# An antibody Fv against a Bacteroidota DUF4177 protein

The site on this DUF4177 domain-containing protein from Bacteroidota mixes greasy and charged chemistry. A loop carrying a phenylalanine and a tryptophan lies near hydrophobic strand and helix residues, with lysines and acidic side chains scattered among them. An antibody has to cover the nonpolar surface without stranding charges or backbone polar groups away from water. All structures here are models, and every binding outcome is computed from them rather than measured.

Target sequence: MKRFEYKTVKVEPKGFWQTKLDPEELDKILNALGQEGWELVGMQDLAVSGTSWTFHYTFKRTLN

Starting antibody: VH: EVQLVESGGGLVQPGGSLRLSCATSGYTFDDARVHWVRQAPGKGLEWVASIRVEFSVPNYNQRFKGRFTISLDKSKRTAYLQMNSLRAEDTAVYYCASVDSEDSAYWGQGTLVTVSS VL: DIQMTQSPSSLSASVGDRVTITCRASQSLYEGGYNLLHWYQQKPGKAPKVLISYASRLQSGVPSRFSGSGSGTDFTLTISSLQPEDFATYYCQHILSKPPTFGQGTKVEIK

Predicted complex (target, then binder):
């Protein structure tokens, strides 16, 4: 029976020294998780008061 | 208490290499970004590089691409700046700074790198 | 890269004076409801210290005589009554994009 584990990663495009999600940084994050066997299955953005840009990336990985 | 302590600065000849260290304590390192910022004598501030600790993801100012490398040792809560092919214009005080997940910024005292023949 | 231009490059003032420092960005720093600019104070031989974040938000422990204003491309740091410990160099910095760049600095000296 194939089973999965899930991980949701919060990626904040806004930071004290950088406010936009850098595509290069995002790619590096995704690739680091991919090397550990994680597959991206979804993304959700969250806007609070129209001023917060928080993205949640959900991954799955087989448990064997 | 939060501490960032730079070390590894010194006098080096042009073309040489040097590795700076930024030892951190007193805050949640894994959720932070660590930055290197330099200041040449009598000059302003220049951002060099940063690293997102959780994923070990580096970012570089294009000016330094290929010569400087930022890295981590998470077990020591330490960030590094490897500087290669150094030139006179790289002479500066190098600061590490860290920004945690709550946008609090912390700075070290700086370490002087002098590149002179 | 975004250019950050401060005015003046230096000024001389007396204790008690009102001091105004300006910072102009080569493009708007307004995004997502925020002005993406910080102000720093740096004393000789010391690391910079954040005074004002997001153009107008006073950092914890910073005296209320410091204030920030402006939006878009034009920003102002004001010291309402200069104190002896305020003689320093002040920098603005944008955080809109990589690389985050700093203004060239404004040195505030005793008259």
């Amino acid at each position: 029976m194939k089973r999965f584990e899930y991980k949701t990663v919060k990626v904040e495009p806004k930071g004290f020294w950088q406010t936009k999600l850098d595509p290069e940084e995002l790619d590096k994050i995704l690739n680091a998780l991919g090397q550990e066997g994680w597959e991206l299955v979804g993304m959700q953005d969250l806007a609070v008061s129209g001023t917060s840009w928080t993205f949640h990336y959900t991954f799955k990985r087989t448990l064997n | 208490e939060v501490q960032l302590v730079e070390s590894g600065g010194g006098l080096v000849q042009p073309g040489g290499s040097l590795r700076l260290s930024c030892a951190t304590s007193g805050y949640t390192f894994d959720d932070a970004r660590v930055h290197w910022v330099r200041q040449a004598p009598g000059k302003g501030l220049e951002w060099v590089a940063s690293i997102r600790v959780e994923f070990s993801v580096p970012n570089y100012n294009q000016r330094f691409k290929g010569r400087f490398t930022i890295s981590l040792d998470k077990s020591k809560r330490t960030a590094y700046l490897q500087m290669n092919s150094l030139r006179a214009e790289d002479t500066a005080v190098y600061y590490c700074a860290s920004v945690d997940s709550e946008d609090s910024a912390y700075w070290g005292q700086g370490t002087l790198v002098t590149v002179s023949s | 890269d975004i250019q950050m231009t401060q005015s003046p490059s230096s000024l001389s003032a007396s204790v008690g004076d009102r001091v105004t420092i300006t910072c102009r960005a080569s493009q708007s720093l307004y995004e997502g409801g925020y002005n993406l600019l910080h102000w720093y104070q740096q004393k000789p031989g010391k690391a910079p210290k954040v005074l004002i974040s997001y153009a107008s938000r006073l950092q914890s422990g910073v005296p209320s005589r410091f204030s920030g204003s402006g939006s878009g491309t034009d920003f102002t740091l004001t010291i309402s009554s200069l104190q002896p410990e305020d003689f320093a160099t002040y920098y603005c910095q944008h955080i809109l994009s990589k690389p985050p760049t700093f203004g060239q600095g404004t040195k505030v000296e005793i008259k």

Numbering runs sequentially along each chain and follows no antibody scheme. Antibody residues are marked heavy-chain or light-chain, and all others belong to the target.

Trial 1. Light-chain I95V shortens a CDR-L3 isoleucine that rests against target Phe16, Trp17 and Thr19 and hydrogen-bonds to Thr19 through its backbone. The mutant should bind the target about as well as the starting design, which remains the running best. Valine keeps only the Trp17 contact, while light-chain Tyr54 gains a hydrogen bond to the Gly15 backbone. That gain may offset the losses.

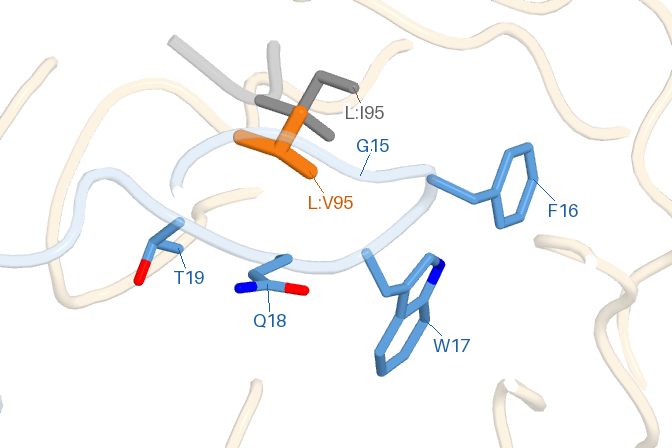
Light-chain I95V beside target Phe16, Trp17 and Thr19, with the old side chain in gray, the new one in orange and target residues in blue. Throughout, dashed lines are the polar contacts of just the one model drawn; the text follows the consensus of the predictions, so the two can differ.

Trial 2. The binder is changed by heavy-chain E102R, reversing the charge of a CDR-H3 glutamate that has no steady contact with the target. The predicted result is stronger binding, and the swap is carried forward. The arginine only grazes Phe16. Heavy-chain Arg52 settles against Glu25, but heavy-chain Asn59 loses its hydrogen bond to that residue. These contacts do not explain the gain, though a more favorable charge near target Glu12 might contribute.

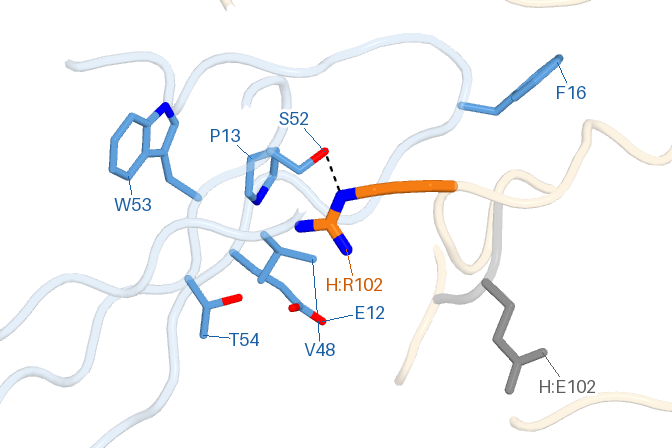
Heavy-chain E102R near target Glu12, Phe16, Val48 and Trp53, with the old binder laid onto the new pose.

Trial 3. Light-chain G32N adds a side chain at a CDR-L1 glycine that makes no lasting target contact. The predicted annotation is affinity-neutral, and the running best stands. Asparagine finds no partner either, so it probably stays in solvent.

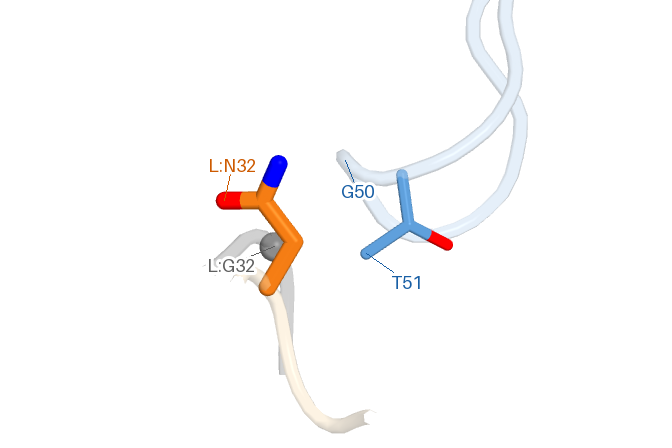
Light-chain G32N with target Gly50 and Thr51.

Trial 4. Heavy-chain R52Y replaces a CDR-H2 arginine that lies against Glu25, forms a salt bridge with it and hydrogen-bonds to the Glu12 backbone. The mutant should bind more avidly than the running best, and it takes over. Tyrosine gives up the salt bridge but keeps the backbone bond and meets Val11 and Ile29. Heavy-chain Phe55 also reaches Val11, and heavy-chain Asp31 gains a backbone hydrogen bond to Lys14. A ring tipped with a hydroxyl seems to suit this spot, where hydrophobic side chains adjoin exposed backbone.

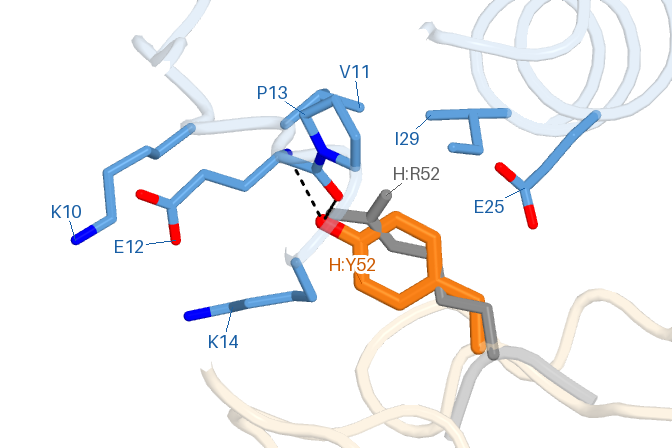
Heavy-chain R52Y among target Val11, Glu12, Glu25 and Ile29.

Trial 5. Heavy-chain E54Y alters a CDR-H2 glutamate that just reaches Lys10. Binding is predicted to be impaired, so the swap is dropped. Tyrosine merely brushes Lys7, and the bond from heavy-chain Asp31 to Lys14 disappears. An acid may suit the neighborhood of these lysines better than a ring with little to bury against.

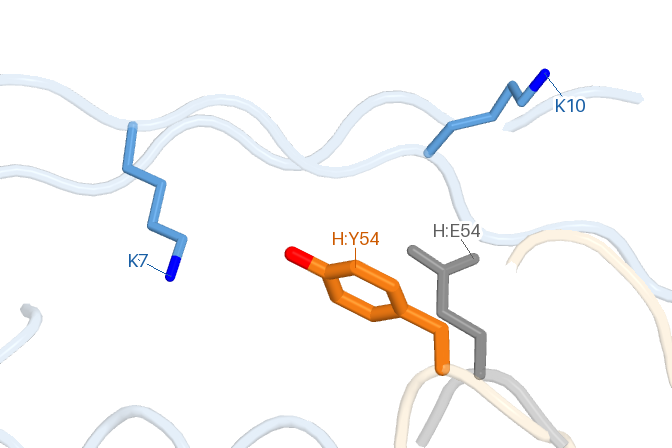
Heavy-chain E54Y near target Lys7 and Lys10.

Trial 6. Heavy-chain F55L+S104K is combined with light-chain S53A. Heavy-chain Phe55 in CDR-H2 covers Val9, Val11 and Ile29, heavy-chain Ser104 in CDR-H3 grazes Phe16, and light-chain Ser53 in the framework sits against Phe16. The set is predicted to be strongly affinity-reducing and is discarded. The model cannot place the antibody reliably, so there are no new contacts to read. Losing the ring or bringing a charge near Phe16 could be responsible, but this trial cannot separate the swaps.

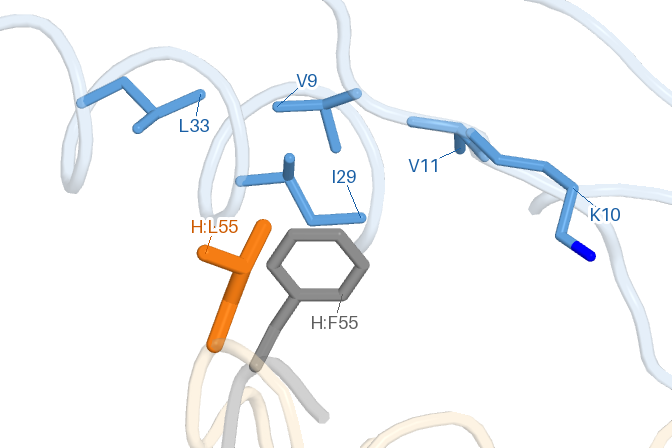
Heavy-chain F55L with target Val9, Val11 and Ile29.

Trial 7. In heavy-chain D31H+Y52F+D103Y, the CDR-H1 aspartate has a backbone hydrogen bond to Lys14, the tyrosine touches Val11 and Ile29 and bonds to the Glu12 backbone, and the CDR-H3 aspartate skims Phe16. The mutant should bind less avidly than the running best and is not kept. Heavy-chain His31 has no steady contact, heavy-chain Phe52 retains only Ile29, and heavy-chain Tyr103 still only skims Phe16. Without a hydroxyl, phenylalanine cannot bond to Glu12, which is a plausible cost, although the other swaps may share the blame.

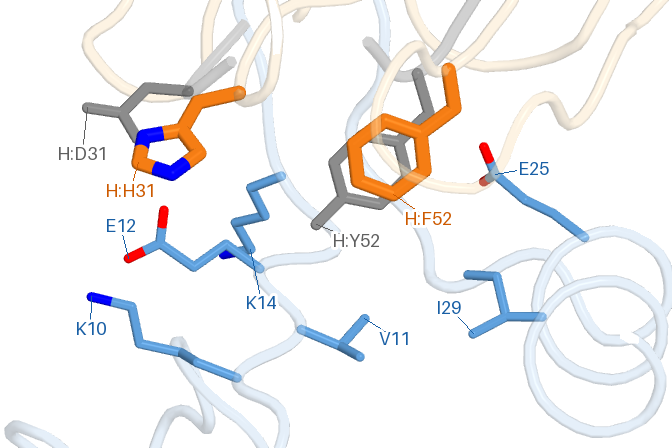
Heavy-chain D31H+Y52F near target Val11, Glu12, Lys14 and Ile29.

Trial 8. The binder is changed by heavy-chain F55I alone, at the ring that spans Val9, Val11 and Ile29. A large impairment of binding is predicted, and phenylalanine stays. No dependable pose emerges. Since isoleucine is also hydrophobic, the patch probably needs the reach and flat face of the ring. That would also fit trial 6, which put leucine here.

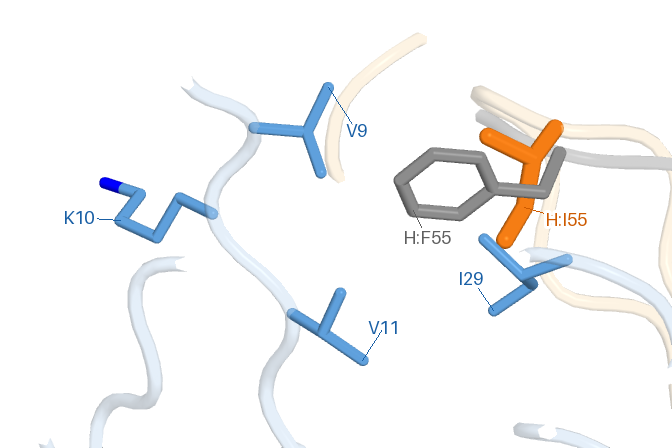
Heavy-chain F55I by target Val9, Val11 and Ile29, with the variant laid onto the earlier design's pose.

Trial 9. Heavy-chain R33D+Y52R is joined by light-chain Y34I. Heavy-chain Arg33 in CDR-H1 forms a salt bridge with Glu25 and hydrogen-bonds to Gln18 and the backbone of Glu12 and Pro13. Heavy-chain Tyr52 holds Val11, Glu12 and Ile29, while light-chain Tyr34 in CDR-L1 lightly touches Ser49 and Thr51. The predicted annotation is affinity-reducing, and the set is dropped. Heavy-chain Asp33 only leans on Lys14, and light-chain Ile34 loses touch with the target. Heavy-chain Arg52 bonds to Glu12, Gln18 and Glu25, but sits close to the like charge of Lys14. It probably makes up only part of what the other arginine and the tyrosine supplied together.

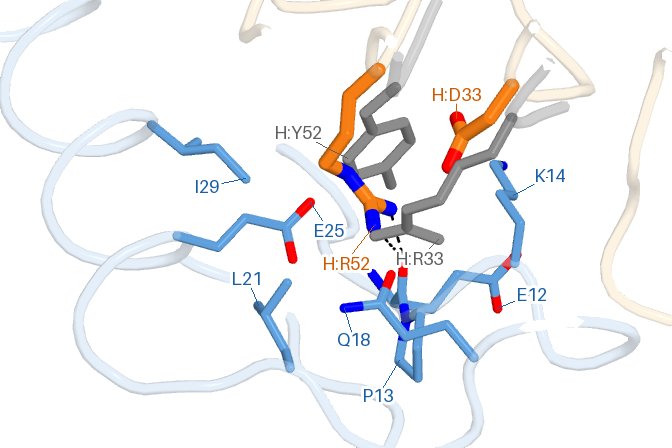
Heavy-chain R33D+Y52R among target Glu12, Lys14, Gln18 and Glu25.

Trial 10. Heavy-chain D31Y+H35V+S104I changes the aspartate whose backbone bonds to Lys14, a CDR-H1 histidine lying against Trp17, and the serine at the edge of Phe16. The mutant should bind far less avidly than the running best and is set aside. Its placement on the target is too uncertain to interpret. Valine may leave a gap in the wall around Trp17, but no swap is tested alone.

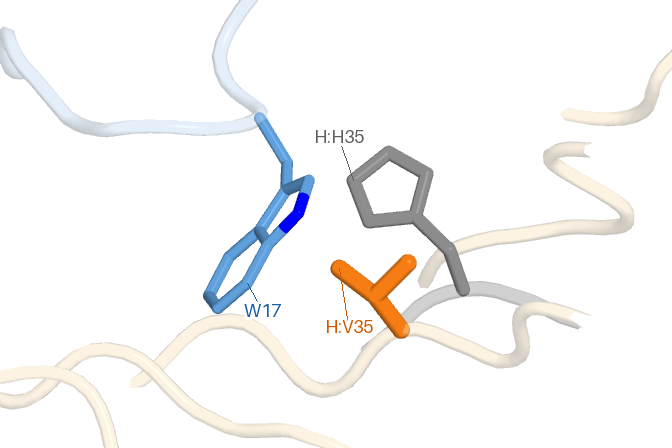
Heavy-chain H35V beside target Trp17.

Trial 11. The binder receives heavy-chain S101R+S104H and light-chain H38R. Heavy-chain Ser101 in CDR-H3 pairs backbone to backbone with Phe16, and heavy-chain Ser104 grazes that residue. Light-chain His38 in CDR-L1 both contacts Phe16 and bonds to its backbone. Weaker binding is predicted, and the running best is unchanged. The pose shifts, and heavy-chain Arg101 forms a salt bridge with Glu12 but comes near Lys10. Heavy-chain His104 has no steady partner, and light-chain Arg38 still touches Phe16 but bonds to the Gly15 backbone. The new salt bridge apparently does not repay the lost hold on the Phe16 backbone.

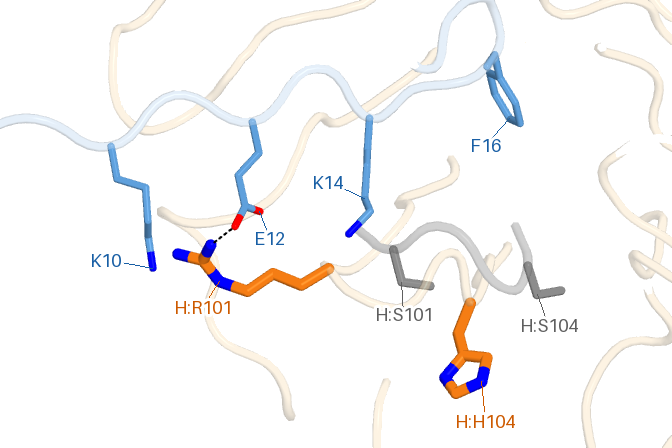
Heavy-chain S101R+S104H near target Lys10, Glu12 and Phe16.

Trial 12. Heavy-chain S104T accompanies light-chain L36A+P100Y. The serine skims Phe16, the CDR-L1 leucine rests on Thr19, and the CDR-L3 proline only just reaches Trp17. The set is predicted to be strongly affinity-enhancing and becomes the running best. Threonine and alanine keep much the same contacts as their predecessors. Light-chain Tyr100 lies against Trp17 and Gln18, hydrogen-bonding to the Trp17 backbone and to Gln18. Light-chain Ile95 and Leu96 also gain backbone bonds with Thr19 and Lys20, respectively. The tyrosine is the most visible change, but the smaller alanine may help the loop settle, and the credit belongs to the set.

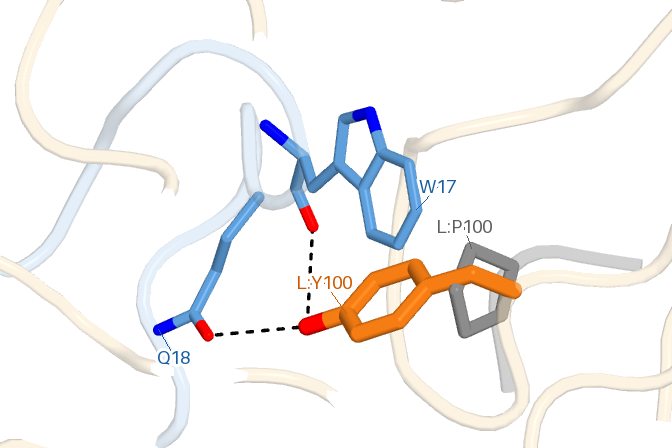
Light-chain P100Y beside target Trp17 and Gln18.

Trial 13. Light-chain L96E puts an acid in place of the CDR-L3 leucine that lies along Lys20 and pairs with its backbone. The mutant should bind less avidly than the running best, so leucine is retained. Glutamate forms a salt bridge with Lys20, but the packing and backbone pairing go, as does the bond from light-chain Tyr100 to the Trp17 backbone. An exposed ion pair is probably worth less than the close fit it replaces.

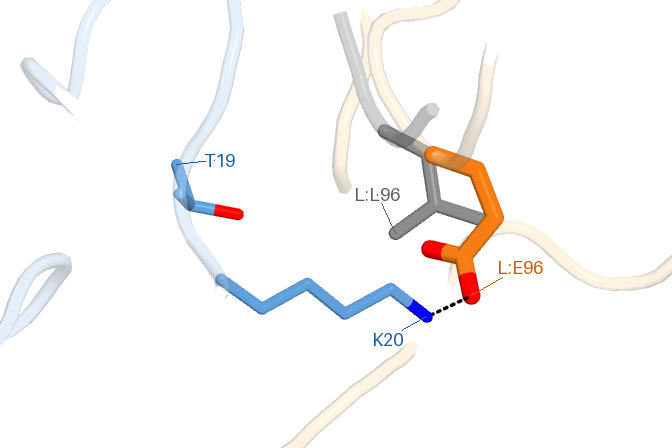
Light-chain L96E with target Thr19 and Lys20.

Trial 14. The binder is changed by heavy-chain Y52M and light-chain Y54V+L96Q. Heavy-chain Tyr52 now touches Glu25 and Ile29 and bonds to the Glu12 backbone, light-chain Tyr54 in CDR-L2 contacts Phe16 and Trp53, and light-chain Leu96 holds Lys20. The prediction is a severe impairment of binding, and none of the swaps is kept. Methionine preserves the packing but not the hydrogen bond, valine has no steady contact, and glutamine only brushes Thr19 and Lys20. Losses in separate parts of the interface probably add up.

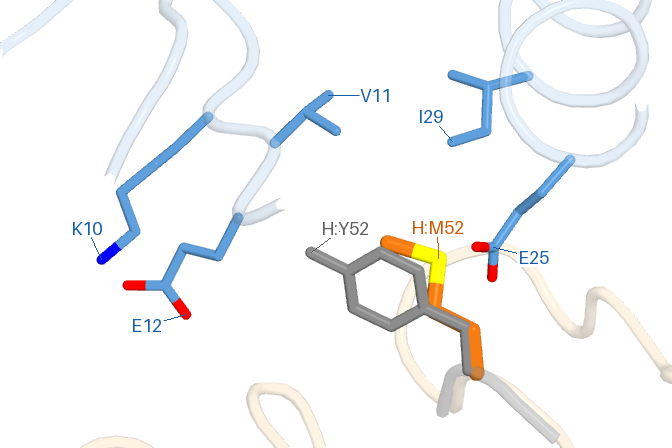
Heavy-chain Y52M among target Val11, Glu12, Glu25 and Ile29.

Trial 15. Light-chain I95Y enlarges the isoleucine that nestles against Trp17 and Thr19 and bonds to Thr19 through its backbone. The predicted annotation is strongly affinity-reducing, and the swap is dropped. The model yields no trustworthy complex. Because the smaller valine was tolerated in trial 1, crowding of the target loop is a likely cause.

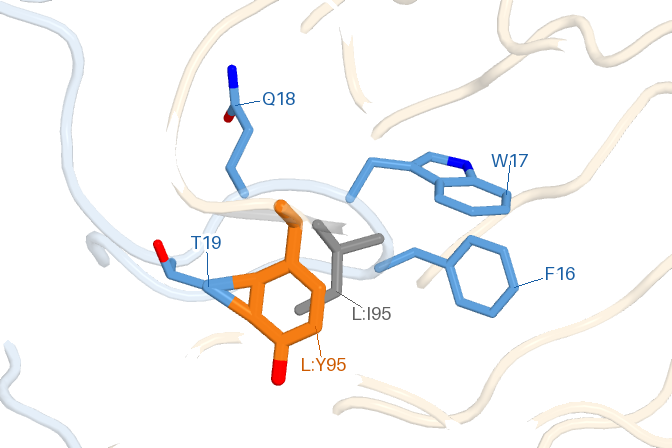
Light-chain I95Y by target Phe16, Trp17 and Thr19.

Trial 16. Light-chain Y34K+I95V+L96E changes a tyrosine now resting on Trp53, the isoleucine against Trp17 and Thr19, and the leucine along Lys20. The mutant should bind far less avidly than the running best and is not kept. Lysine still touches Trp53, valine keeps Trp17 and some hydrogen bonding to Thr19, and glutamate again forms a salt bridge with Lys20. The backbone-to-backbone pairing with Thr19 and Lys20 is gone. The predicted loss exceeds that for light-chain L96E alone, so the other swaps probably add a cost, even though valine was neutral in the starting design.

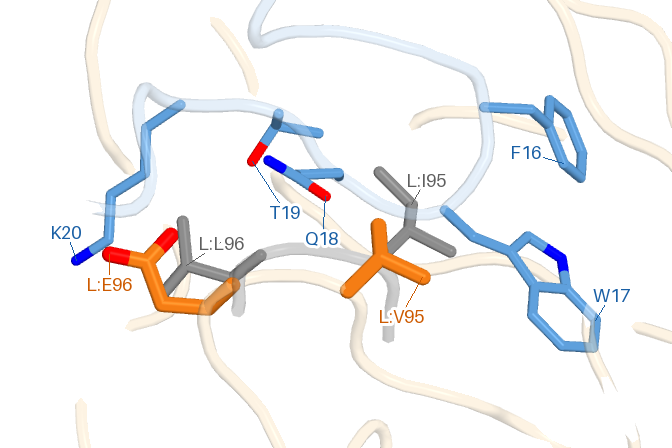
Light-chain I95V+L96E along target Trp17, Thr19 and Lys20.

The best design overall comes from trial 12 and carries heavy-chain R52Y+E102R+S104T and light-chain L36A+P100Y. It is predicted to bind far better than the starting antibody, with moderate confidence in the modeled interface.

Final antibody: VH: EVQLVESGGGLVQPGGSLRLSCATSGYTFDDARVHWVRQAPGKGLEWVASIYVEFSVPNYNQRFKGRFTISLDKSKRTAYLQMNSLRAEDTAVYYCASVDSRDTAYWGQGTLVTVSS VL: DIQMTQSPSSLSASVGDRVTITCRASQSLYEGGYNALHWYQQKPGKAPKVLISYASRLQSGVPSRFSGSGSGTDFTLTISSLQPEDFATYYCQHILSKPYTFGQGTKVEIK

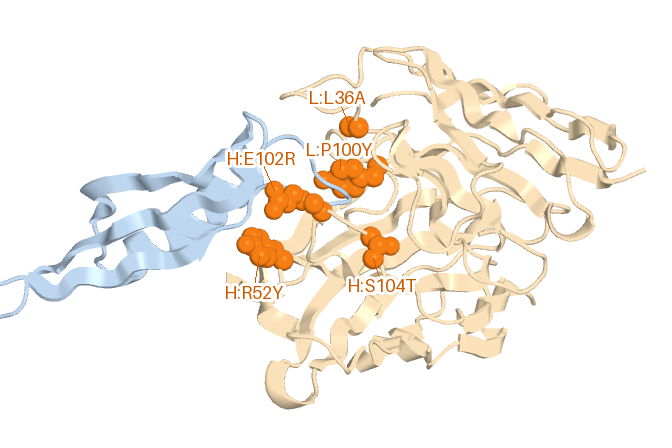
The whole final complex, with the target in pale blue, the antibody in pale orange and side chains that differ from the start as orange spheres.

The predictions favor a binder that encloses target Phe16 and Trp17 between its chains and hydrogen-bonds to the backbone of their loop. Heavy-chain His35, Val37, Trp47, Val99, Ala105 and Trp107 line this pocket, with light-chain His38 and Tyr54 against Phe16. Along the loop, the favored residues are a modest branched side chain at light-chain 95, leucine at light-chain 96 and tyrosine at light-chain 100, the last tested only alongside light-chain Ala36 and heavy-chain Thr104.

The patch formed by Val9, Val11 and Ile29 favors phenylalanine at heavy-chain 55. Beside it, tyrosine at heavy-chain 52 offers both a ring and a hydrogen bond to the Glu12 backbone. Charges fit best as arginine at heavy-chain 102, which ends up against Val48 and Trp53, and glutamate at heavy-chain 54, near Lys10. The final model also keeps salt bridges from heavy-chain Arg33 to Glu25 and from light-chain Lys98 to Asp22 and Glu24. The predictions argue against an aliphatic residue at heavy-chain 55, a bulky ring at light-chain 95, and new salt bridges that come at the expense of backbone pairing with the target loop.